Nanobody edits at the interface with a proteic killer suppression protein

The target is a proteic killer suppression protein from Actinomycetes, and the sequence used may represent one domain of it. The binder is a 115-residue nanobody (VHH), numbered sequentially along its chain rather than by an antibody scheme. All structures and binding outcomes here are a model's in silico predictions, not measurements.

Target sequence: MRLRYSSRQLEKECTDERGMKRRRGALAAKLRLRVNALEVAESMTDLQAVDPLGKWHPLTADRAGRWAGRLSANWRLIVEPAGDEPGMVTALVIDIEDYH

Starting nanobody: EVQLVESGGGLVQAGESLRLSCAASGSIANVKGVGWYRQPPGKQREGVAAIVRGDDLLYAESVKGRFAISKANAKNTVYLQMNSLRPEDTAVYYCKVLRGDTNYWGQGTQVTVSS

The predicted pose of the binder on its target:
């Protein structure tokens, strides 16, 4: 999927391996894997199959349309597909969240 | 534009091995990803394995430990080593290259695993 980011800071964290390690520390390796899997996946269903350790799942209620991928026991990468049309799938990377 | 040609498919018995090759008409050294997908009979196409940026490897859970993806940048070729094949691995196998924002697909090679 083509990736867009909700902020410049989040983009740097997800695309710059040195900055990712500095800012996210122990999460950096998992974040790299989740982001790289997002880039190569054709859809969220494909992403679930090729990145099973990401435990990708749709969110519900006021967050419907968003998906969460696992970075650790408590931390998640939040994304929103911006239209699941054949041949033109974009995902907005929204946030890195602490799932208390 | 990148053209992809898969080869190495065939009919084998369960427990046997096959090696698939995917020859690319252009460089695969600086791509976002290279990978293998498969379409089982009557089912949707599913991801099997990929090499992504930083040479990280992704595998579908159903093939992890049995299949190995690799690439030879000097030959512009992607490989899939398939060991311990099972009847459920029967599918058309497709090579994919993600270069920039464009996915390039091969035409597929049939793999049939008999019990």
């Amino acid at each position: 999927m083509r990736l867009r980011y909700s902020s410049r800071q989040l983009e740097k964290e997800c695309t710059d391996e040195r900055g990712m390690k500095r800012r996210r520390g122990a999460l950096a390796a998992k974040l790299r894997l989740r982001v790289n899997a997002l880039e190569v996946a054709e859809s969220m269903t494909d992403l679930q199959a090729v990145d099973p350790l990401g435990k990708w799942h749709p969110l519900t209620a006021d967050r419907a349309g968003r998906w969460a991928g696992r970075l650790s026991a408590n931390w998640r990468l939040i994304v929103e597909p911006a239209g699941d049309e054949p041949g033109m799938v974009t995902a907005l990377v929204i946030d890195i969240e602490d799932y208390h | 534009e990148v053209q992809l040609v898969e080869s190495g498919g065939g009919l084998v018995q369960a427990g046997e091995s096959l090696r698939l090759s995917c020859a690319a008409s252009g460089s695969i050294a600086n791509v976002k990803g290279v990978g293998w997908y498969r379409q089982p009979p009557g089912k949707q196409r599913e991801g099997v394995a990929a090499i992504v940026r930083g040479d990280d490897l992704l595998y579908a859970e159903s093939v992890k430990g049995r299949f190995a993806i690799s690439k030879a940048n000097a030959k512009n070729t992607v490989y899939l080593q398939m060991n311990s094949l099972r009847p459920e691995d029967t599918a058309v196998y497709y090579c994919k290259v993600l270069r920039g924002d464009t996915n390039y697909w091969g035409q597929g090679t049939q793999v049939t695993v008999s019990s």

The site centers on a helical stretch of the target that presents nonpolar L33, A37 and V40 beside polar N36 and acidic E39, with E42 in the adjoining loop. In the starting complex, the binder's CDR2 lies along this helix, and its R53 and D56 form salt bridges with target E39 and R32. CDR3 reaches target V40, E42 and R2. From the framework, Y37 and W105 rest against target E42, and Y37 also hydrogen-bonds to target D46.

Each round applies one or more edits to the current lead, initially the starting nanobody, and is compared with it. Edited residues always belong to the binder.

Round 1. L98I, in CDR3, is predicted to be neutral. Isoleucine lies against target V40 as leucine does. Elsewhere, binder A50 gains contact with V40 and binder Y37 loses its hydrogen bond to target D46. The two isomers appear to cover this nonpolar spot about equally well, and the starting design remains the current lead.

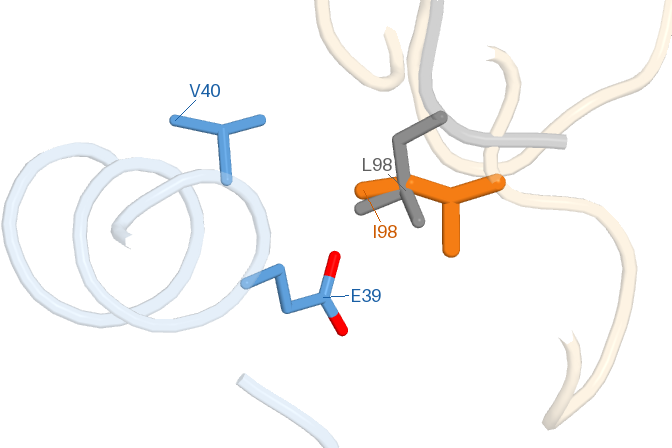
L98I near target E39 and V40, with the old side chain in gray, the new one in orange and target residues in blue. Throughout, dashed lines are the polar contacts of just the one model drawn; the text goes by what most predictions agree on, which may be fewer bonds.

Round 2. V52K, in CDR2, is expected to reduce affinity sharply. Valine sits against target N36 and V40, whereas the lysine variant cannot be placed reliably on the target, so its contacts are unknown. A plausible inference is that a long, charged side chain fits poorly where a nonpolar one meets the helix. The edit is dropped.

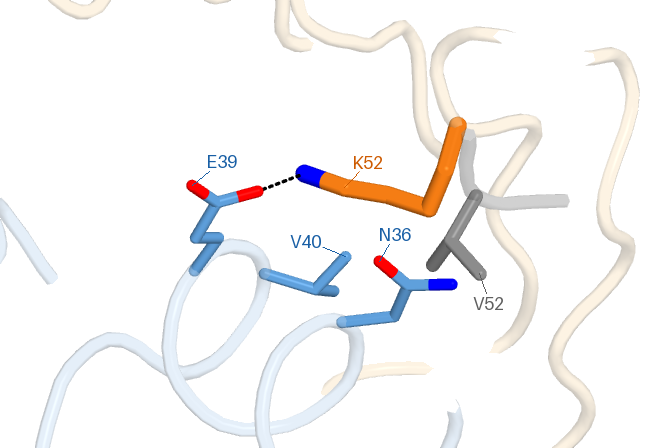
V52K beside target N36, E39 and V40.

Round 3. With N103R, in CDR3, computed binding goes up. Asparagine only grazes target E42, but arginine lies along it, forms a salt bridge with it and extends to target G87. The added reach and positive charge probably suit this acidic loop residue, which already pairs with binder K96. The variant becomes the current lead.

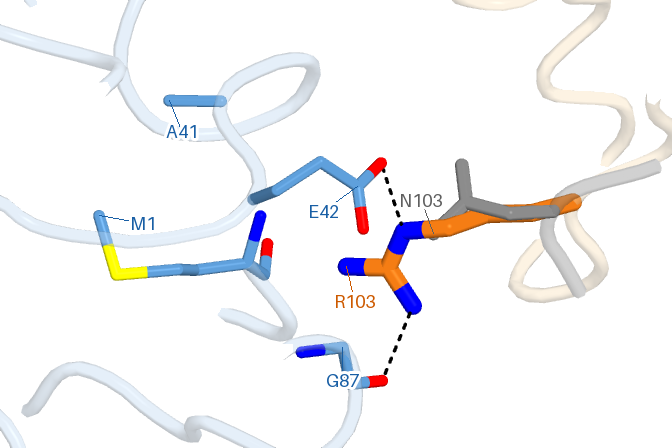
N103R with target M1, A41, E42 and G87.

Round 4. L58R, in CDR2, leaves predicted affinity about the same. Leucine contacts target L33 and A37. Arginine instead hydrogen-bonds to the backbone of target L33 and V50, leans on V50 and forms a salt bridge with target D51. However, binder D56 loses its hold on target R32 and L33, and binder R53 exchanges its backbone hydrogen bond to target N36 for simple contact. Gains and losses seem to cancel, and L58 stays.

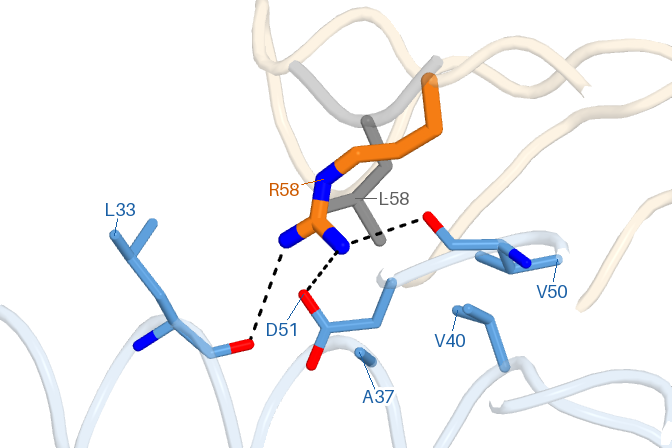
L58R among target L33, A37, V40, V50 and D51.

Round 5. R103H, in CDR3, is predicted to be deleterious. Histidine makes only glancing contact with target M1 and the stretch from E39 to E42. Arginine's salt bridge to E42 disappears, as does that of binder K96, although binder W105 gains a hydrogen bond to E42. Being shorter and mostly uncharged, histidine is probably a poor partner for the glutamate. R103 is retained.

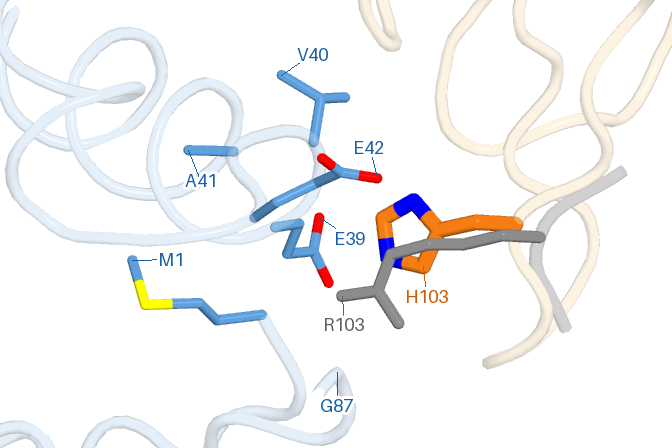
R103H with target M1, E39, V40, A41, E42 and G87.

Round 6. G33P in CDR1, combined with D56E and L58Y in CDR2, lowers computed binding greatly. In the current lead, G33 skims target V40, D56 engages target R32 and L33, and L58 contacts target L33 and A37. The variant has no dependable binding position. Proline restricts the backbone and the other edits enlarge side chains at the interface, but their effects cannot be separated. None is kept.

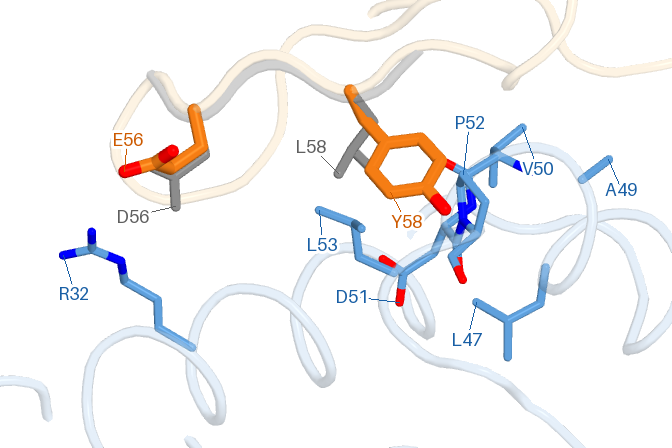
L58Y and D56E, with the variant overlaid on the earlier design's pose, near target R32, L47, A49, V50, D51, P52 and L53.

Round 7. L58I, in CDR2, is predicted to be strongly deleterious. Leucine rests on target L33 and A37, yet its isomer leaves the model unable to settle on a complex. Because arginine is tolerated here, shape may matter more than hydrophobicity: isoleucine branches right beside the backbone, which neither leucine nor arginine does. The current lead is unchanged.

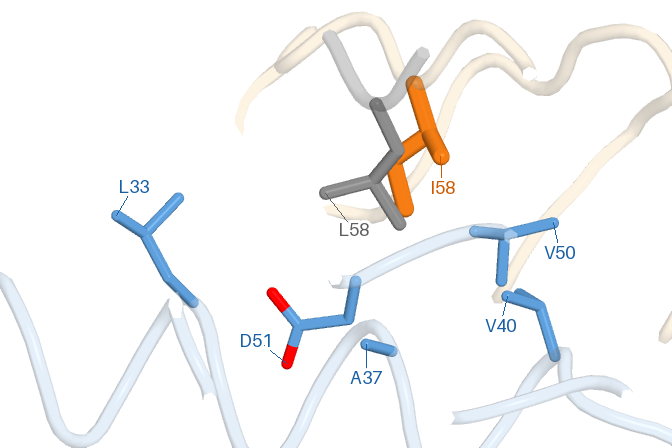
L58I among target L33, A37, V40, V50 and D51.

Round 8. G33Y, D56S and D101T, one in each CDR, are together expected to reduce affinity by a wide margin. The edits put a large ring where glycine skims target V40 and remove the aspartates that pair with target R32 and R2. No reliable complex emerges. Either crowding or lost charge pairing could be responsible, and the set is discarded.

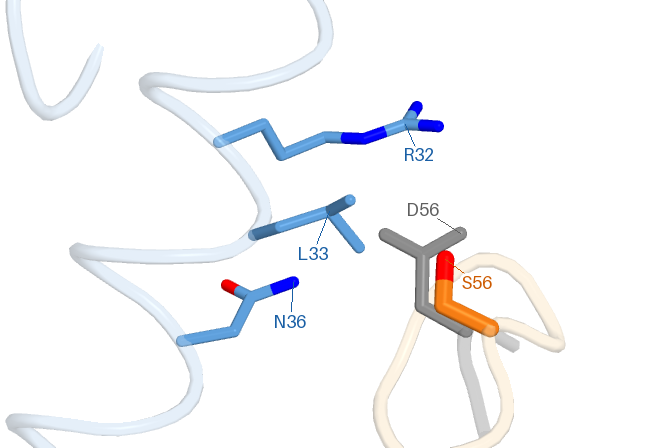
D56S beside target R32, L33 and N36.

Round 9. R103K, in CDR3, is predicted to be neutral. Lysine preserves both the close contact and the salt bridge with target E42, and it hydrogen-bonds to the backbone of G87, a target residue that arginine rests against. Alongside the asparagine and histidine results, this suggests that a long, positively charged side chain is what counts. The current lead keeps R103.

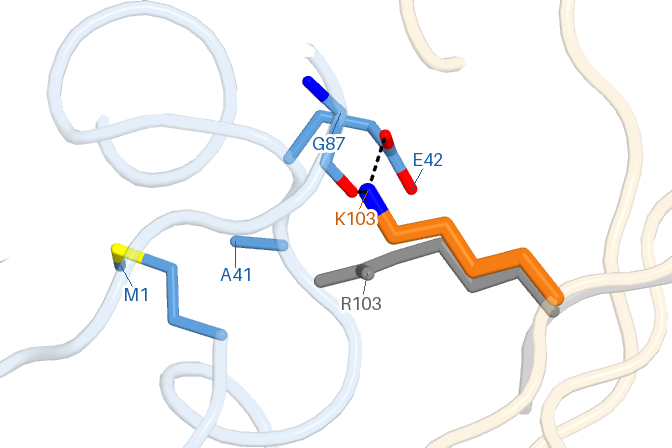
R103K with target M1, A41, E42 and G87.

Round 10. Y59G, in CDR2, is expected to enhance affinity. Tyrosine only brushes target A49, V50 and P52. With glycine, the binder's backbone hydrogen-bonds directly to that of V50, and neighboring L58 gains contact with target V50 and D51. Removing the side chain probably gives the main chain the room or flexibility to approach the target. This variant becomes the current lead.

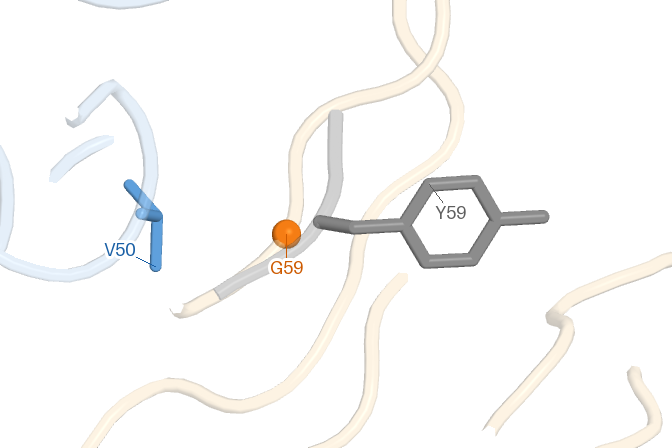
Y59G next to target V50.

Round 11. When V52N and D56L in CDR2 are combined with D101E in CDR3, computed binding goes down steeply. N52 keeps valine's contacts with target N36 and V40 and adds hydrogen bonds to N36 and E39. L56 makes no lasting contact, although binder D55 takes over at target R32 and L33. E101 touches target R2 without the former salt bridge. Binder R53 also loses its backbone bond to N36, and L58 leaves target A37 and V50. The new hydrogen bonds apparently do not offset these losses, which cannot be assigned to one edit. All three edits are dropped.

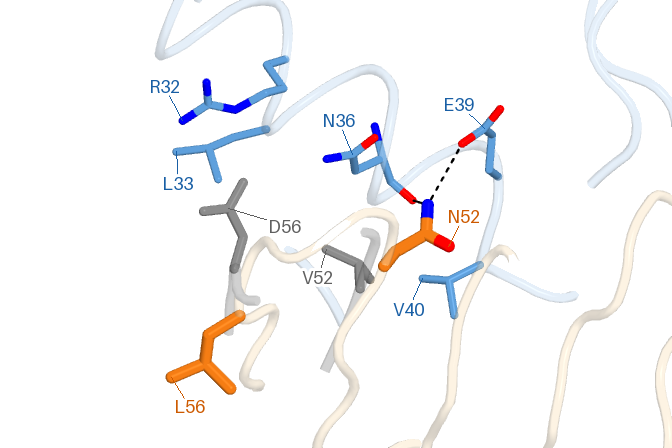
V52N and D56L with target R32, L33, N36, E39 and V40.

Round 12. R53P and L57D in CDR2, with K96H in CDR3, are predicted to be highly deleterious. In the current lead, R53 bonds to target N36 through its backbone and pairs with target E39, K96 engages target V40 and E42, and L57 scarcely meets target L33. The variant's placement is too uncertain to interpret. Removing positive charges and adding a negative one is likely unfavorable at this acidic site, though no edit is isolated. The set is not adopted.

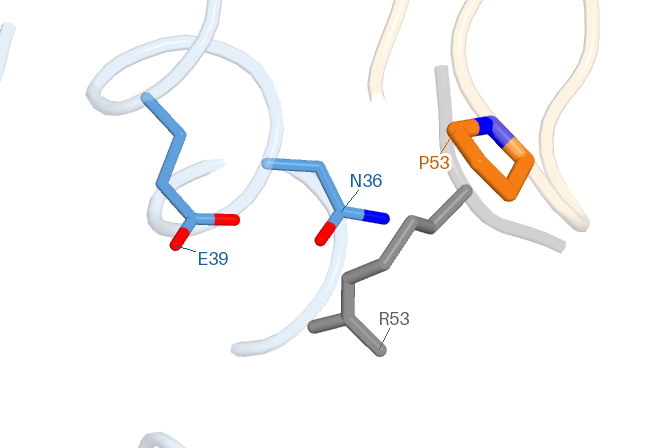
R53P beside target N36 and E39.

Round 13. L58P and G59E in CDR2, with L98H in CDR3, are expected to reduce affinity. H98 still meets target V40, but neither P58 nor E59 holds a stable contact, so leucine's nonpolar contacts and glycine's backbone bond to target V50 are gone. The binder shifts: its V52 moves from target V40 to A37, and its R53 and D56 lose their salt bridges. Disruption of CDR2 is a likely explanation, although H98 may contribute. The current lead stands.

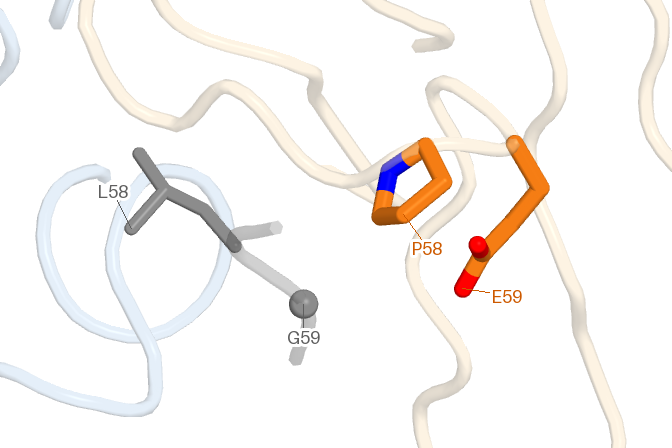
L58P and G59E, with the old binder overlaid on the new pose and no target residue near enough to be drawn.

Round 14. G33Q, in CDR1, makes computed binding go down. Glutamine sits against target V40, which glycine hardly reaches, but binder L58 loses contact with target V50 and D51. A side chain here may nudge the binder enough to loosen another part of the interface. Such crowding would also fit the proline and tyrosine variants, although those carry other edits. G33 is retained.

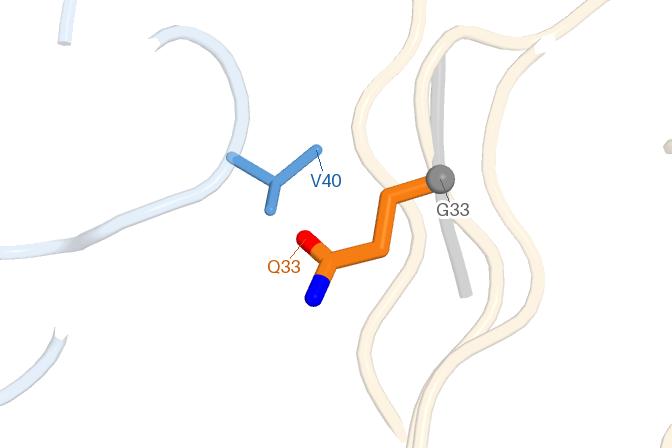
G33Q next to target V40.

Round 15. K32N, V52L and L98N, in CDR1, CDR2 and CDR3 respectively, are together predicted to be beneficial. N32 replaces lysine's salt bridge to target E39 with a hydrogen bond. L52 keeps the contacts with target N36 and V40 and adds A37, while N98 stays against V40. Binder R103 gains a hydrogen bond to the backbone of target G87. Leucine may cover the helix more fully than valine, but the gain belongs to the set as a whole. All three edits enter the current lead.

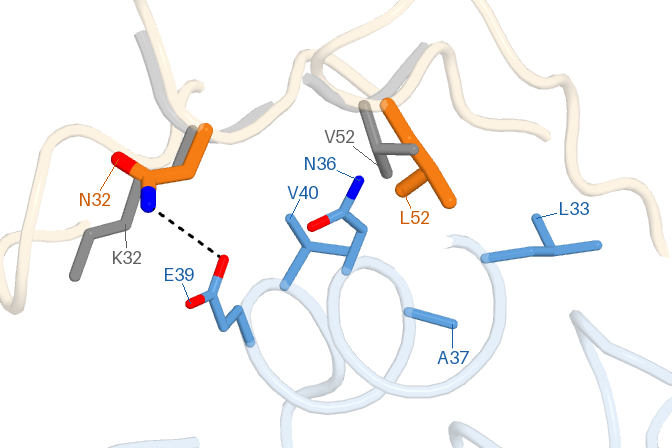
V52L and K32N with target L33, N36, A37, E39 and V40.

Round 16. N32Q in CDR1, with L58H and G59S in CDR2, is expected to reduce affinity substantially. Q32 loses the hydrogen bond to target E39. H58 contacts target V50 and D51 and bonds to the V50 backbone, but gives up A37. S59 lacks glycine's backbone bond to V50 and only grazes target A49 and P52. Binder R53 also loses its backbone bond to target N36. Several small misfits may be adding up, and none of the edits is carried forward.

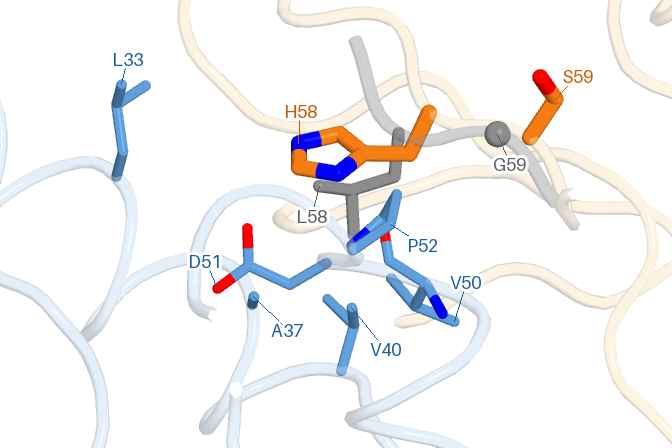
L58H and G59S among target L33, A37, V40, V50, D51 and P52.

Round 17. K96G, in CDR3, causes a large fall in computed binding. Lysine hydrogen-bonds to the backbone of target V40 and forms a salt bridge with target E42. Glycine can supply neither side-chain interaction, and the model finds no convincing arrangement for the complex. This single edit suggests that K96 is an anchor, consistent with the combination containing K96H. Lysine stays.

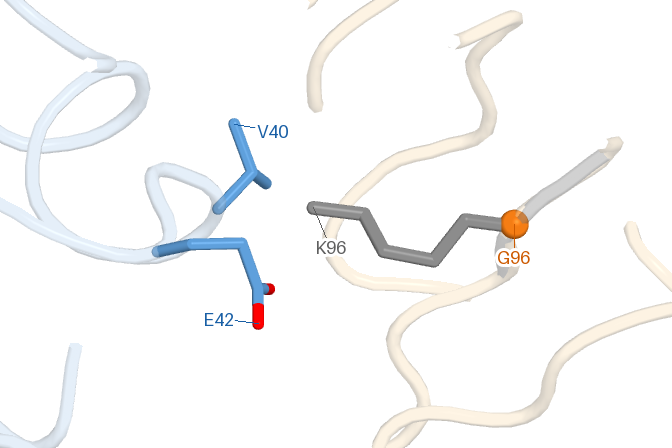
K96G, with the variant overlaid on the earlier design's pose, near target V40 and E42.

Round 18. N98I, in CDR3, is predicted to be deleterious. Both side chains contact target V40, but with isoleucine, binder R103 loses its close fit against target E42 and its bond to the G87 backbone, bonding instead to the backbone of target E39. Isoleucine matches leucine in round 1 yet falls short of asparagine here, perhaps because the smaller, polar residue lets R103 sit better. N98 is kept.

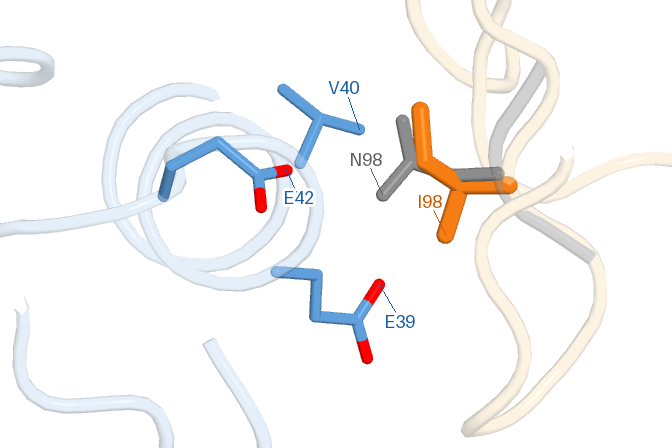
N98I with target E39, V40 and E42.

Round 19. With L58F, in CDR2, computed binding goes down markedly. Phenylalanine keeps leucine's contacts with target A37, V50 and D51 and adds L33, so the contacts alone do not explain the result. A rigid ring may fit less well than flexible leucine or arginine, in keeping with the combinations containing tyrosine or histidine. The edit is not adopted.

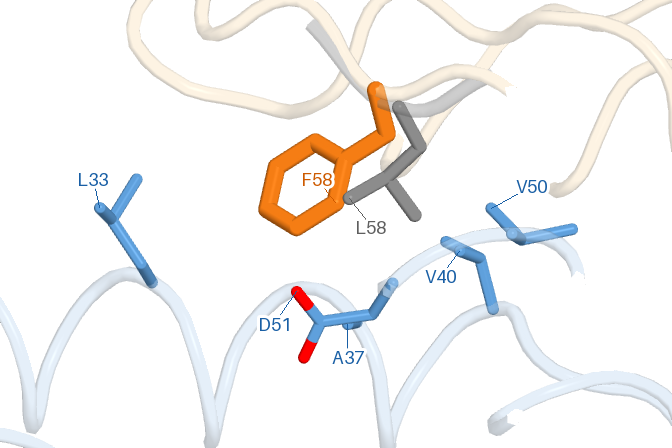
L58F among target L33, A37, V40, V50 and D51.

The best design overall is the round 15 variant, which carries K32N, V52L, Y59G, L98N and N103R. It is predicted to bind far better than the starting nanobody, and its interface is modelled with confidence.

Final nanobody: EVQLVESGGGLVQAGESLRLSCAASGSIANVNGVGWYRQPPGKQREGVAAILRGDDLLGAESVKGRFAISKANAKNTVYLQMNSLRPEDTAVYYCKVNRGDTRYWGQGTQVTVSS

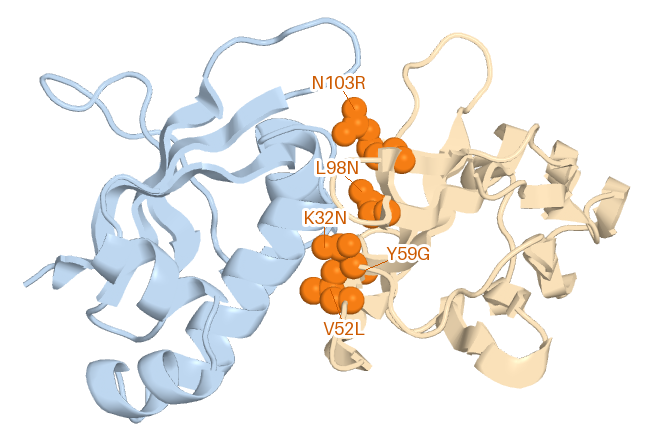
The whole final complex, with the target in pale blue, the binder in pale orange and side chains that differ from the start as orange spheres.

Against this target, the predictions favor long, positively charged side chains around target E42: lysine at binder position 96, and arginine or lysine at 103. Along the helix, they favor nonpolar coverage by binder L52 and L58, with arginine tolerated at 58 when tested. Glycine at binder position 59 allows a backbone hydrogen bond to target V50, and glycine at 33 appears to leave useful room near target V40. Asparagine is preferred to isoleucine at 98, while the support for N32 and L52 comes from combined edits. Binder R53 pairs with target E39, D101 pairs with target R2, and D56 rests on target L33. These three are never edited alone, and framework Y37 and W105, which flank target E42, are untested.

The predictions argue against lysine at binder position 52, isoleucine or phenylalanine at 58, added bulk at 33, and loss of positive charge at 96 or 103. They favor a close fit to the helix and charge pairing at E42 over extra contacts that displace existing ones.